Q: The target is a Panacea domain-containing protein from Bacillota.

Target sequence: MYKALDIARYILYIYTQMGLPITNLKLQKMLYFVQRESLRVNDEAMFKEVIEAWQFGPVVPEVYYRYAGYGGMKIEVFEDPKIYINSNDINLIDNVIERYKNQNPWLMVDETHSRGLAWDRACSNCQSFYHPIISLEEIKNYG

Starting minibinder: MLSPKELIEQIKENEHYDWYAEYFVYLSKSTSDPRKRREYIEYVEEIVKKAKKNGIYIPYDPER

Predicted starting complex, target first:
Amino acid sequence: MYKALDIARYILYIYTQMGLPITNLKLQKMLYFVQRESLRVNDEAMFKEVIEAWQFGPVVPEVYYRYAGYGGMKIEVFEDPKIYINSNDINLIDNVIERYKNQNPWLMVDETHSRGLAWDRACSNCQSFYHPIISLEEIKNYG
Amino acid sequence: MLSPKELIEQIKENEHYDWYAEYFVYLSKSTSDPRKRREYIEYVEEIVKKAKKNGIYIPYDPER
């Protein structure tokens, strides 16, 4: 189990090294897909920080606010963040990175908005909450 | 996704205005209809103004 910010820094670093730096929007979708993959493949969360359903898909607010100062700009991490992630989890993250490396973040948003999936379910089940939490159980089963 | 008009009406104080602006920039670059392109850019400008009134700076560059 890792801190979401550590996973985020790894993702940003790898995309920067690939010459494909990403925005905060795409970073949030990557964190969600990594968490989804970890729950599907390993039945374990990659991180414990909450994921909320925002208008433009799932968000890890702790990470969103850390990088909010970039606005819509690409976030570049050139120096190795020296974060320990075991080899199995690195492979999992790297596969998600490769899968979405050339994907338009707005199409990633559309993917998360699919009817009946976790984001849609969280939004449909909450009348009084702004930005409802998407539970790990929902991500695993309906992500 | 909500319609452009619905998205504009939904925006509230302390929202992530930058993502709303980015979405309309994306729509403006994705349409071949010059009327829709102008409409989306006007929405971006409206969002930037709303954010500024609430003390939020959006680094919007129309040449990006």

A: All structures and effects on binding described here come from computation, not from experiment.

Q: What do the binder edits His16Phe and Tyr26Phe do?

A: Their predicted effect is negative. His16, in a binder loop, lies against the target's Trp54 and Tyr64, whereas Phe16 keeps only Trp54. Phe26, on the binder's second helix, retains target Trp106 and adds Asn104. Both edits remove hydrogen-bonding groups, and either could be responsible. The starting design remains the baseline.

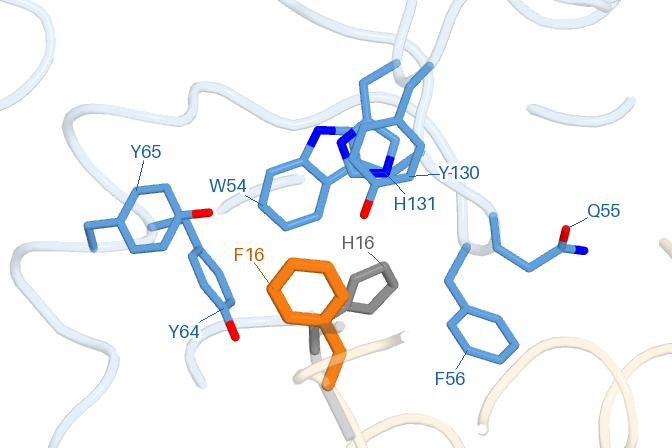
His16Phe near Trp54 and Tyr64, with the old side chain gray, the new one orange and target residues blue. These views use one predicted model apiece and draw its polar contacts as dashes; only those that persist from model to model count as bonds in the text.

Q: What about Tyr23Glu with Arg64Ala?

A: They bring a large predicted loss, with no reliable binding pose. The binder's Tyr23 rests against target Phe56 and Trp106, while its terminal Arg64 has no lasting contact. Putting a charge in place of a ring between aromatic partners is the likelier cause.

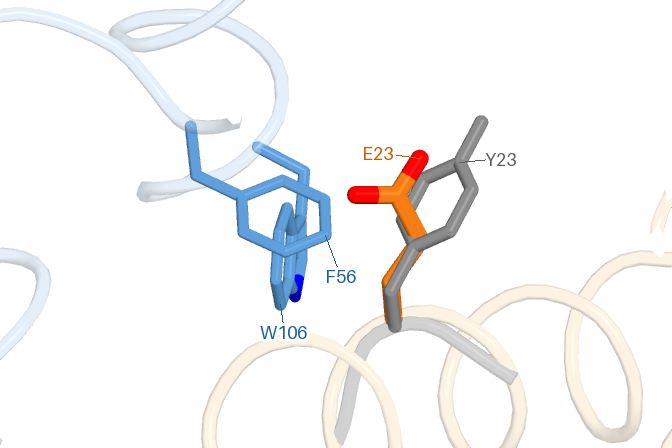
Tyr23Glu overlaid on the earlier pose, with target Phe56 and Trp106.

Q: And His16Tyr with Trp19Phe?

A: The predicted gain is large, and this becomes the baseline. Tyr16 keeps target Trp54 and Tyr64, adds Gln55, Phe56 and His131, and hydrogen-bonds to the Gln55 backbone. On the second helix, Phe19 gives up tryptophan's contacts with target Gln28 and Val59 but keeps Asn24, Leu25, Trp54, Phe56 and Tyr64.

Elsewhere, binder Glu22 switches its hydrogen bond from the target's Gly72 backbone to Thr23, binder Glu13 and Asp18 meet target Phe129 and Tyr64 respectively, and binder Tyr20 leaves Gln55. The smaller ring at 19 may let Tyr16 settle in, but neither edit is tested alone.

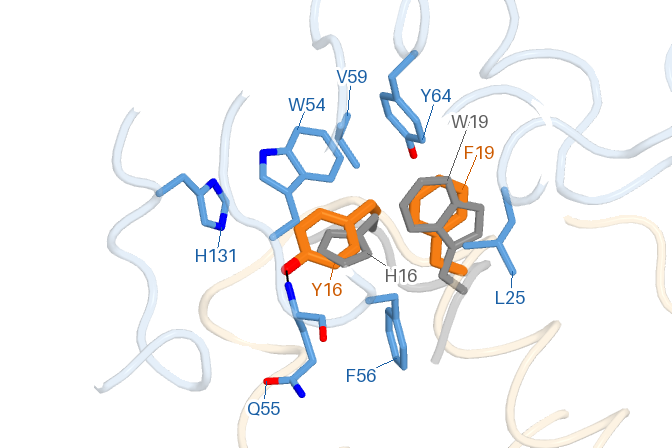
His16Tyr and Trp19Phe among target Leu25, Trp54, Gln55, Phe56, Tyr64 and His131.

Q: How does that baseline respond to Leu7Asn and Glu22Lys?

A: With a large predicted loss and no dependable pose. Leu7, on the binder's first helix, touches target Gln55. Glu22, on the second, bonds to target Thr23 and lies against Leu25 and Trp106. Lysine cannot accept a hydrogen bond as glutamate does, and asparagine offers less nonpolar surface than leucine, so both may contribute.

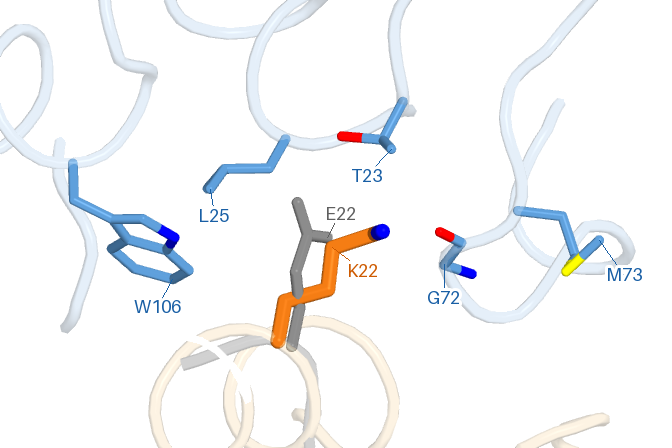
Glu22Lys overlaid on the earlier pose, near target Thr23, Leu25 and Trp106.

Q: What happens with Glu13Phe and Tyr26Met?

A: The predicted effect is strongly negative, and the binder's placement becomes uncertain. Glu13, on the first helix, touches target Phe129, and Tyr26 sits against target Trp106. Flexible methionine may be a poor substitute for a flat ring beside tryptophan, though the added bulk at 13 could also matter.

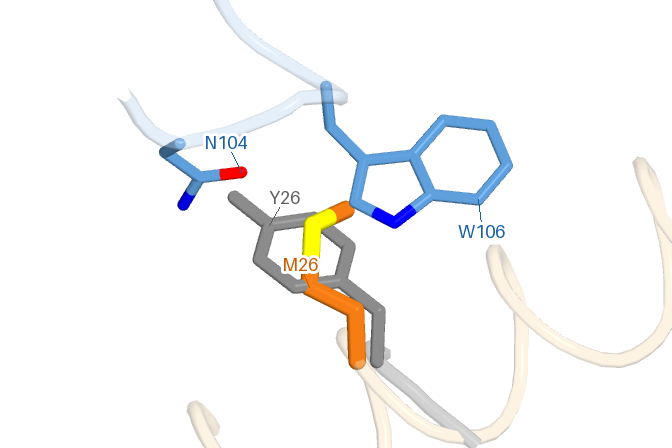
Tyr26Met overlaid on the earlier pose, beside target Asn104 and Trp106.

Q: How do Asp18Tyr and Pro59Val fare?

A: They give a large predicted loss, leaving no credible pose. Asp18, on the second helix, hydrogen-bonds to target Tyr64 and lies close to Gly71. Pro59, in the binder's tail, meets target Gly71 and Met73. Tyrosine may be too bulky so near the target's backbone, and losing proline may loosen the tail.

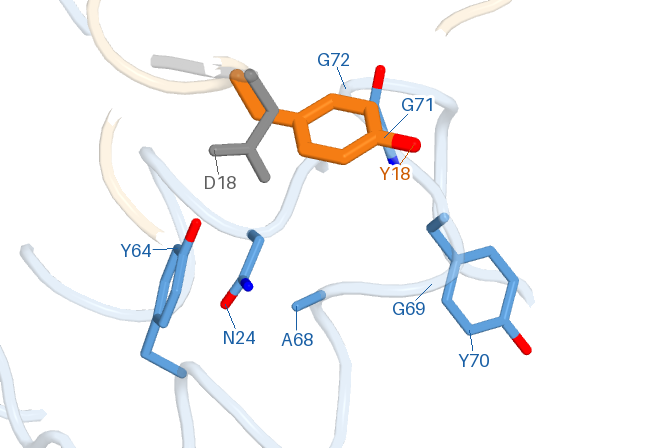
Asp18Tyr overlaid on the earlier pose, near target Tyr64 and Gly71.

Q: What follows from Tyr16Glu and Tyr20Ala?

A: A large predicted loss, with the complex no longer modelled reliably. Tyr16 fills the site around target Trp54, Phe56, Tyr64 and His131, and the binder's Tyr20 also covers Phe56. Removing both rings probably leaves this aromatic patch with too little to lie against.

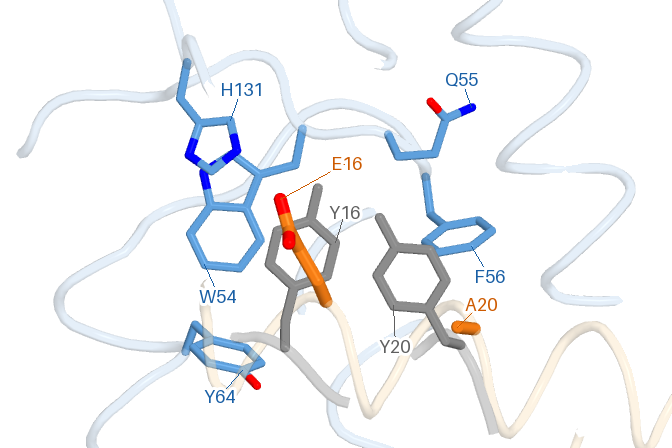
Tyr16Glu and Tyr20Ala overlaid on the earlier pose, with target Trp54, Phe56 and Tyr64.

Q: Suppose Glu22Lys is paired with Tyr26Val?

A: The predicted effect is strongly negative, and no clear pose emerges. Both original residues touch target Trp106. Lysine reverses the charge beside target Thr23, while valine is short and poorly suited to helices. Both trials containing Lys22 lose heavily, which casts suspicion on it without isolating it.

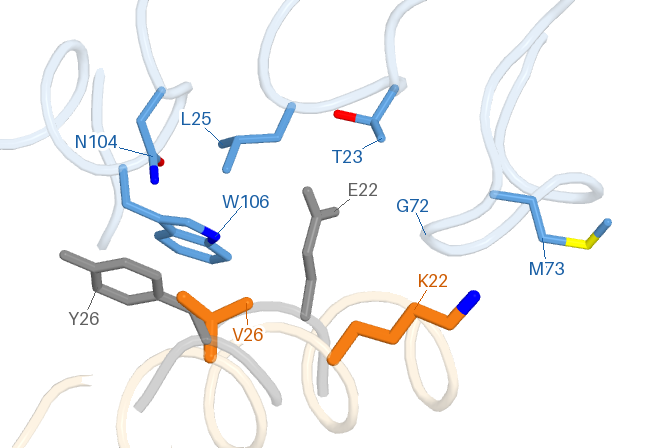
Glu22Lys and Tyr26Val near target Thr23, Leu25 and Trp106.

Q: What do Asp18Leu and Phe19Asp do?

A: They cause a large predicted loss, and the binder docks differently. Leu18 leaves target Tyr64 and Gly71 for Leu25, Phe56, Trp106 and Val109. Asp19 loses phenylalanine's aromatic partners, instead bonding to target Thr23 and touching Leu25 and Gly72. Swapping the charged and nonpolar positions plausibly turns the helix to keep the charge out of the hydrophobic patch.

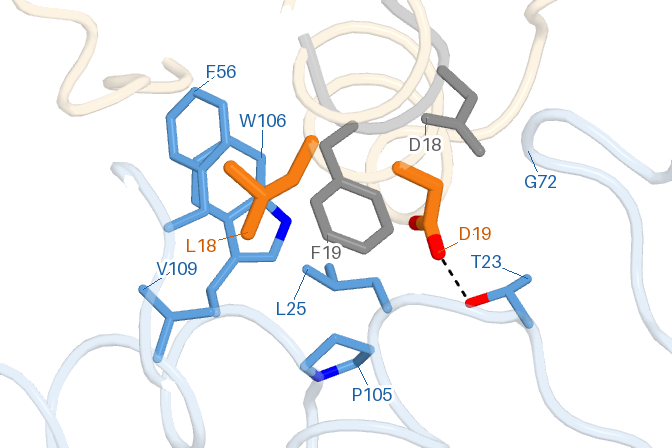
Asp18Leu and Phe19Asp with target Thr23, Leu25, Phe56 and Trp106.

Q: And Tyr16Ala together with Glu22Ile?

A: The predicted loss is large, and the pose shifts. Ala16 keeps none of tyrosine's steady contacts. Ile22 cannot make the hydrogen bond to target Thr23 and moves to Phe56 and Tyr64. Nonpolar contact there apparently does not make up for the missing ring and hydrogen bonds.

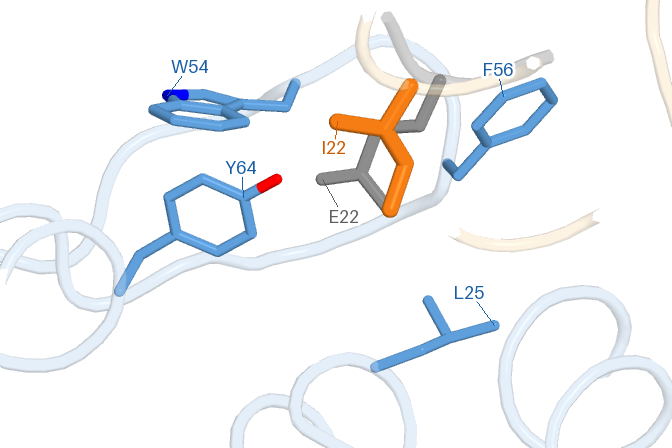
Glu22Ile near target Phe56 and Tyr64, with the earlier binder overlaid on the variant's pose.

Q: What comes of Asn14Leu with Tyr26Met?

A: The predicted effect is strongly negative, without a trustworthy pose. Asn14, in the loop after the binder's first helix, hydrogen-bonds to target His131, which leucine's side chain cannot do. Met26 again removes the ring beside target Trp106, so the blame cannot be divided.

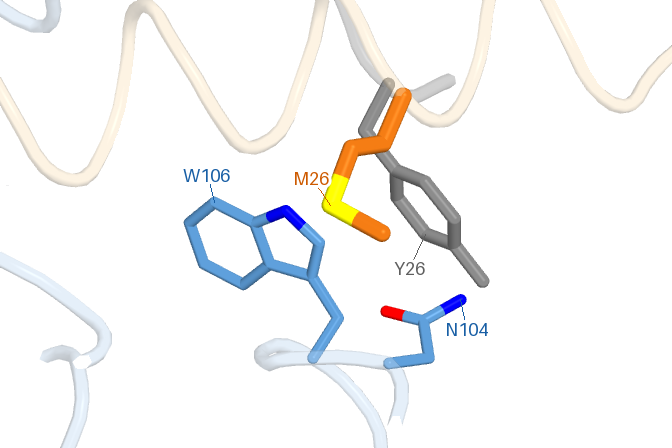
Tyr26Met overlaid on the earlier pose, with target Asn104 and Trp106.

Q: How about Glu13Asp and Tyr20Phe?

A: These give a predicted loss. The shorter Asp13 no longer reaches target Phe129, while Phe20 still meets Phe56. Binder Leu7 gains target Phe56, but binder Gln10 loses its hydrogen bond and contact with Gln55, and Phe19 parts from Trp54. Even conservative edits seem able to unsettle neighboring contacts.

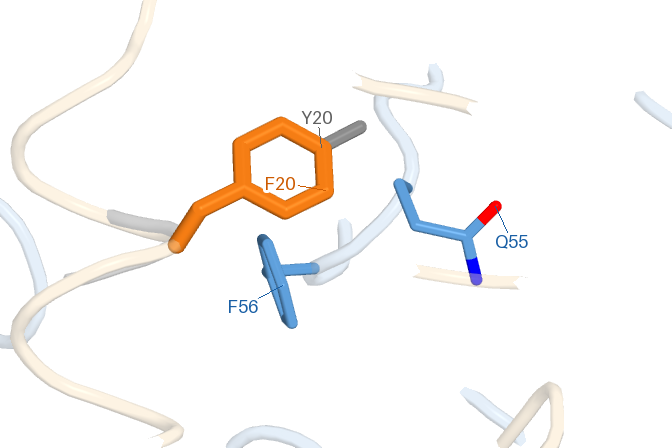
Tyr20Phe beside target Gln55 and Phe56.

Q: What is the effect of Glu22Arg and Ile58Val?

A: A large predicted loss, with the pose left unresolved. Ile58, in the binder's tail, only grazes target Gly71. Arginine, like lysine, puts a long cation where glutamate bonds to target Thr23. That looks the likelier cause, although Ile58 could matter to the binder's own fold.

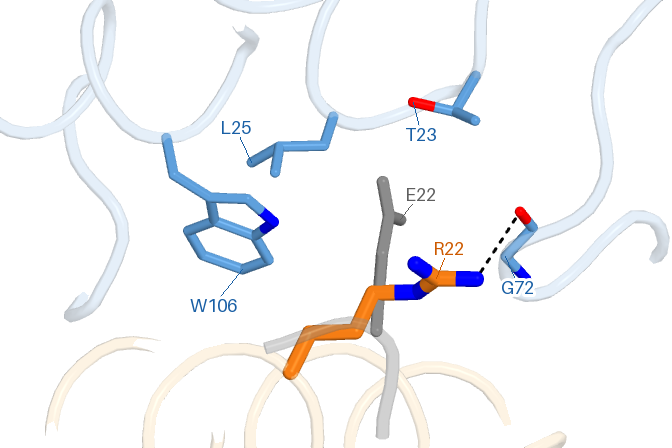
Glu22Arg near target Thr23, Leu25 and Trp106.

Q: What about Gln10Ser and Glu13Trp?

A: The predicted effect is strongly negative, and no placement is convincing. Gln10, on the first helix, lies against target Gln55 and hydrogen-bonds to it, a reach serine probably lacks. Tryptophan may also crowd the target near Phe129, where Glu13 sits.

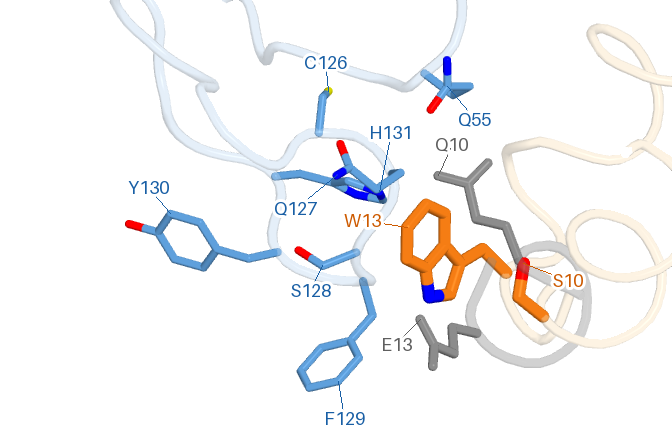
Gln10Ser and Glu13Trp overlaid on the earlier pose, near target Gln55 and Phe129.

Q: And Glu13Asn with Phe19Val?

A: This pair brings a large predicted loss and no reliable pose. Asparagine shortens the side chain facing target Phe129. Valine removes the ring nestled among target Leu25, Trp54, Phe56 and Tyr64, and is probably too small to fill that space.

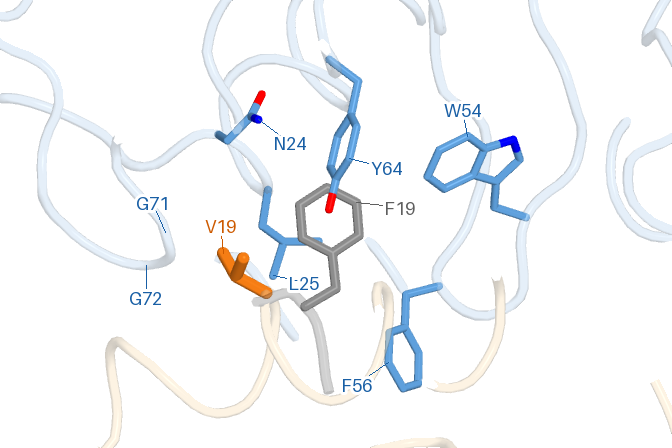
Phe19Val among target Leu25, Trp54, Phe56 and Tyr64.

Q: How do Asn14Gln and Ile58Lys turn out?

A: The predicted loss is large, with the docking uncertain. Glutamine keeps the amide but lengthens it, perhaps spoiling the hydrogen bond to target His131. Lysine puts a charge where isoleucine only brushes target Gly71. These modest contacts do not readily explain so large an effect.

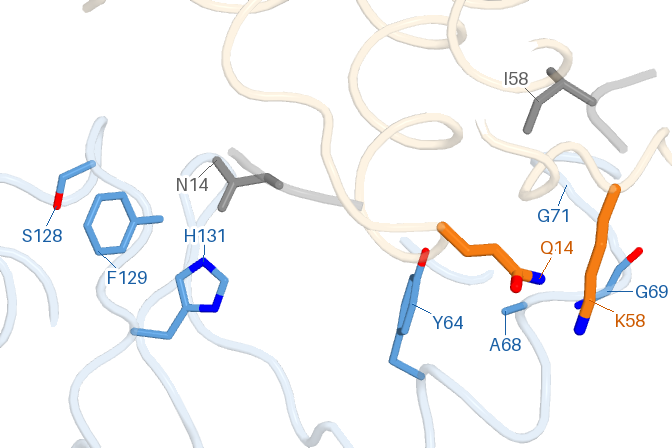
Asn14Gln and Ile58Lys overlaid on the earlier pose, with target His131 and Gly71.

Q: What happens when Glu13Asn accompanies Glu15Arg?

A: The predicted effect is positive, and both edits join the baseline. Asn13 trades target Phe129 for a light touch on Tyr130. Arg15, in the binder's loop, only skims target Tyr64, as glutamate does, and binder Leu7 gains target Phe56. The contacts explain little, though making this stretch less negative may help. Since Asn13 is tolerated here, Phe19Val looks the likelier cause of the earlier loss.

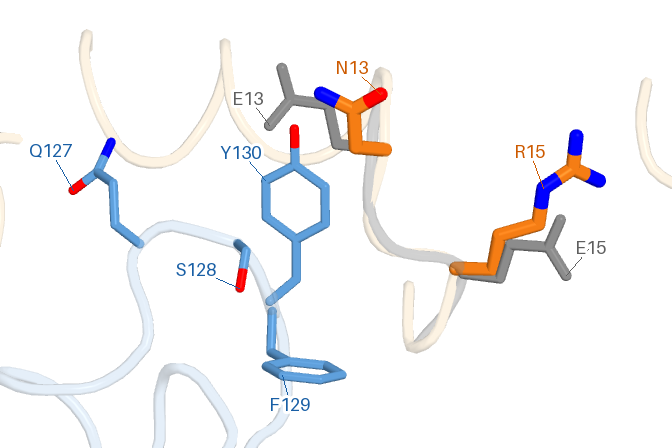
Glu13Asn and Glu15Arg, with target Phe129 and Tyr130.

Q: What do Asp18Glu and Pro59Asp do to this baseline?

A: They produce a large predicted loss. Glu18 keeps the hydrogen bond to target Tyr64 and the contact with Gly71, while Asp59 holds Met73 but loses Gly71. Binder Gln10 and Tyr16 also fit less closely against target Gln55. A longer acid could nudge the helix, or a charge may suit the tail's nonpolar contact poorly.

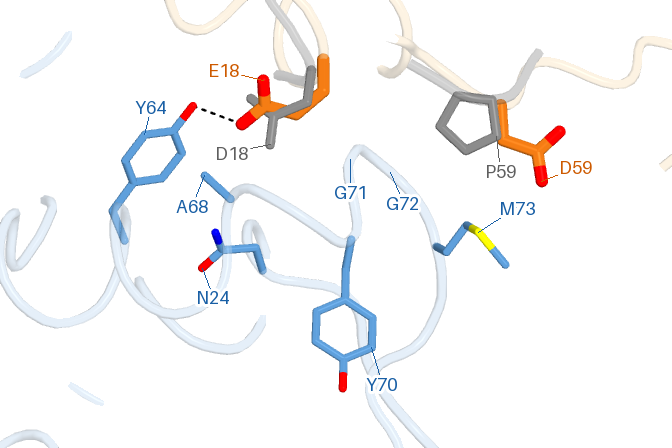
Asp18Glu and Pro59Asp near target Tyr64, Gly71 and Met73.

Q: And Glu22Asp with Tyr26Gln?

A: The predicted effect is strongly negative, and the binder adopts another pose. Asp22 loses target Thr23 and Trp106, touching Leu25 and Phe56 instead. Gln26 moves from target Trp106 to Trp54 and Tyr64. Keeping the negative charge at 22 seems insufficient when its reach and the ring at 26 are both lost.

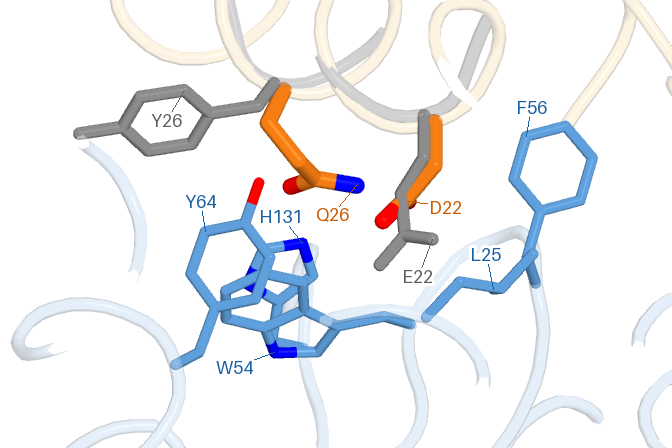
Glu22Asp and Tyr26Gln near target Leu25, Trp54, Phe56 and Tyr64, with the earlier binder overlaid on the variant's pose.

Q: Which design is best overall?

A: The one carrying Glu13Asn, Glu15Arg, His16Tyr and Trp19Phe. It shows a large predicted gain over the start, and its interface is modelled with confidence.

Final sequence: MLSPKELIEQIKNNRYYDFYAEYFVYLSKSTSDPRKRREYIEYVEEIVKKAKKNGIYIPYDPER

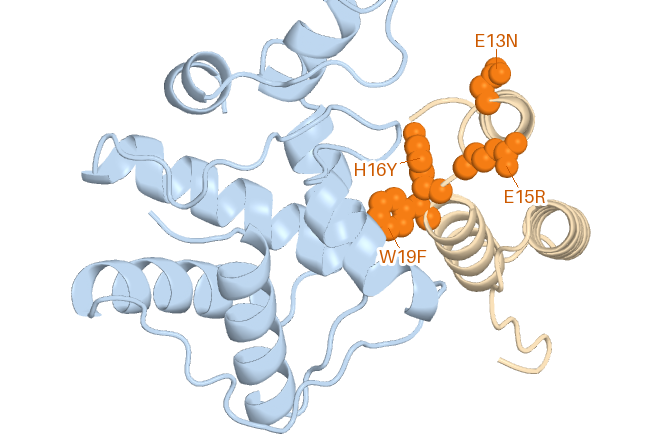
The whole final complex, with the target pale blue, the binder pale orange and side chains that differ from the start as orange spheres.

Q: What does this target want from a binder?

A: The predictions favor aromatic rings along the binder's second helix and the loop before it. Tyr16 lies among target Trp54, Phe56 and Tyr64 and hydrogen-bonds to the Gln55 backbone and His131. Phe19 sits between target Leu25 and the same aromatics, while binder Tyr20, Tyr23 and Tyr26 cover target Phe56 and Trp106.

Around this core, they favor polar side chains of the right length: binder Gln10 for target Gln55, Asn14 for His131, Asp18 for Tyr64 and Glu22 for Thr23. Binder Leu7 and Pro59 supply nonpolar contact at the edges, and Asn13 with Arg15 is preferred to a pair of glutamates.

The predictions disfavor small or charged replacements for the rings, a positive charge at binder position 22, and bulky aromatics at 13 or 18. Because every trial pairs edits, these preferences are inferences for any single position.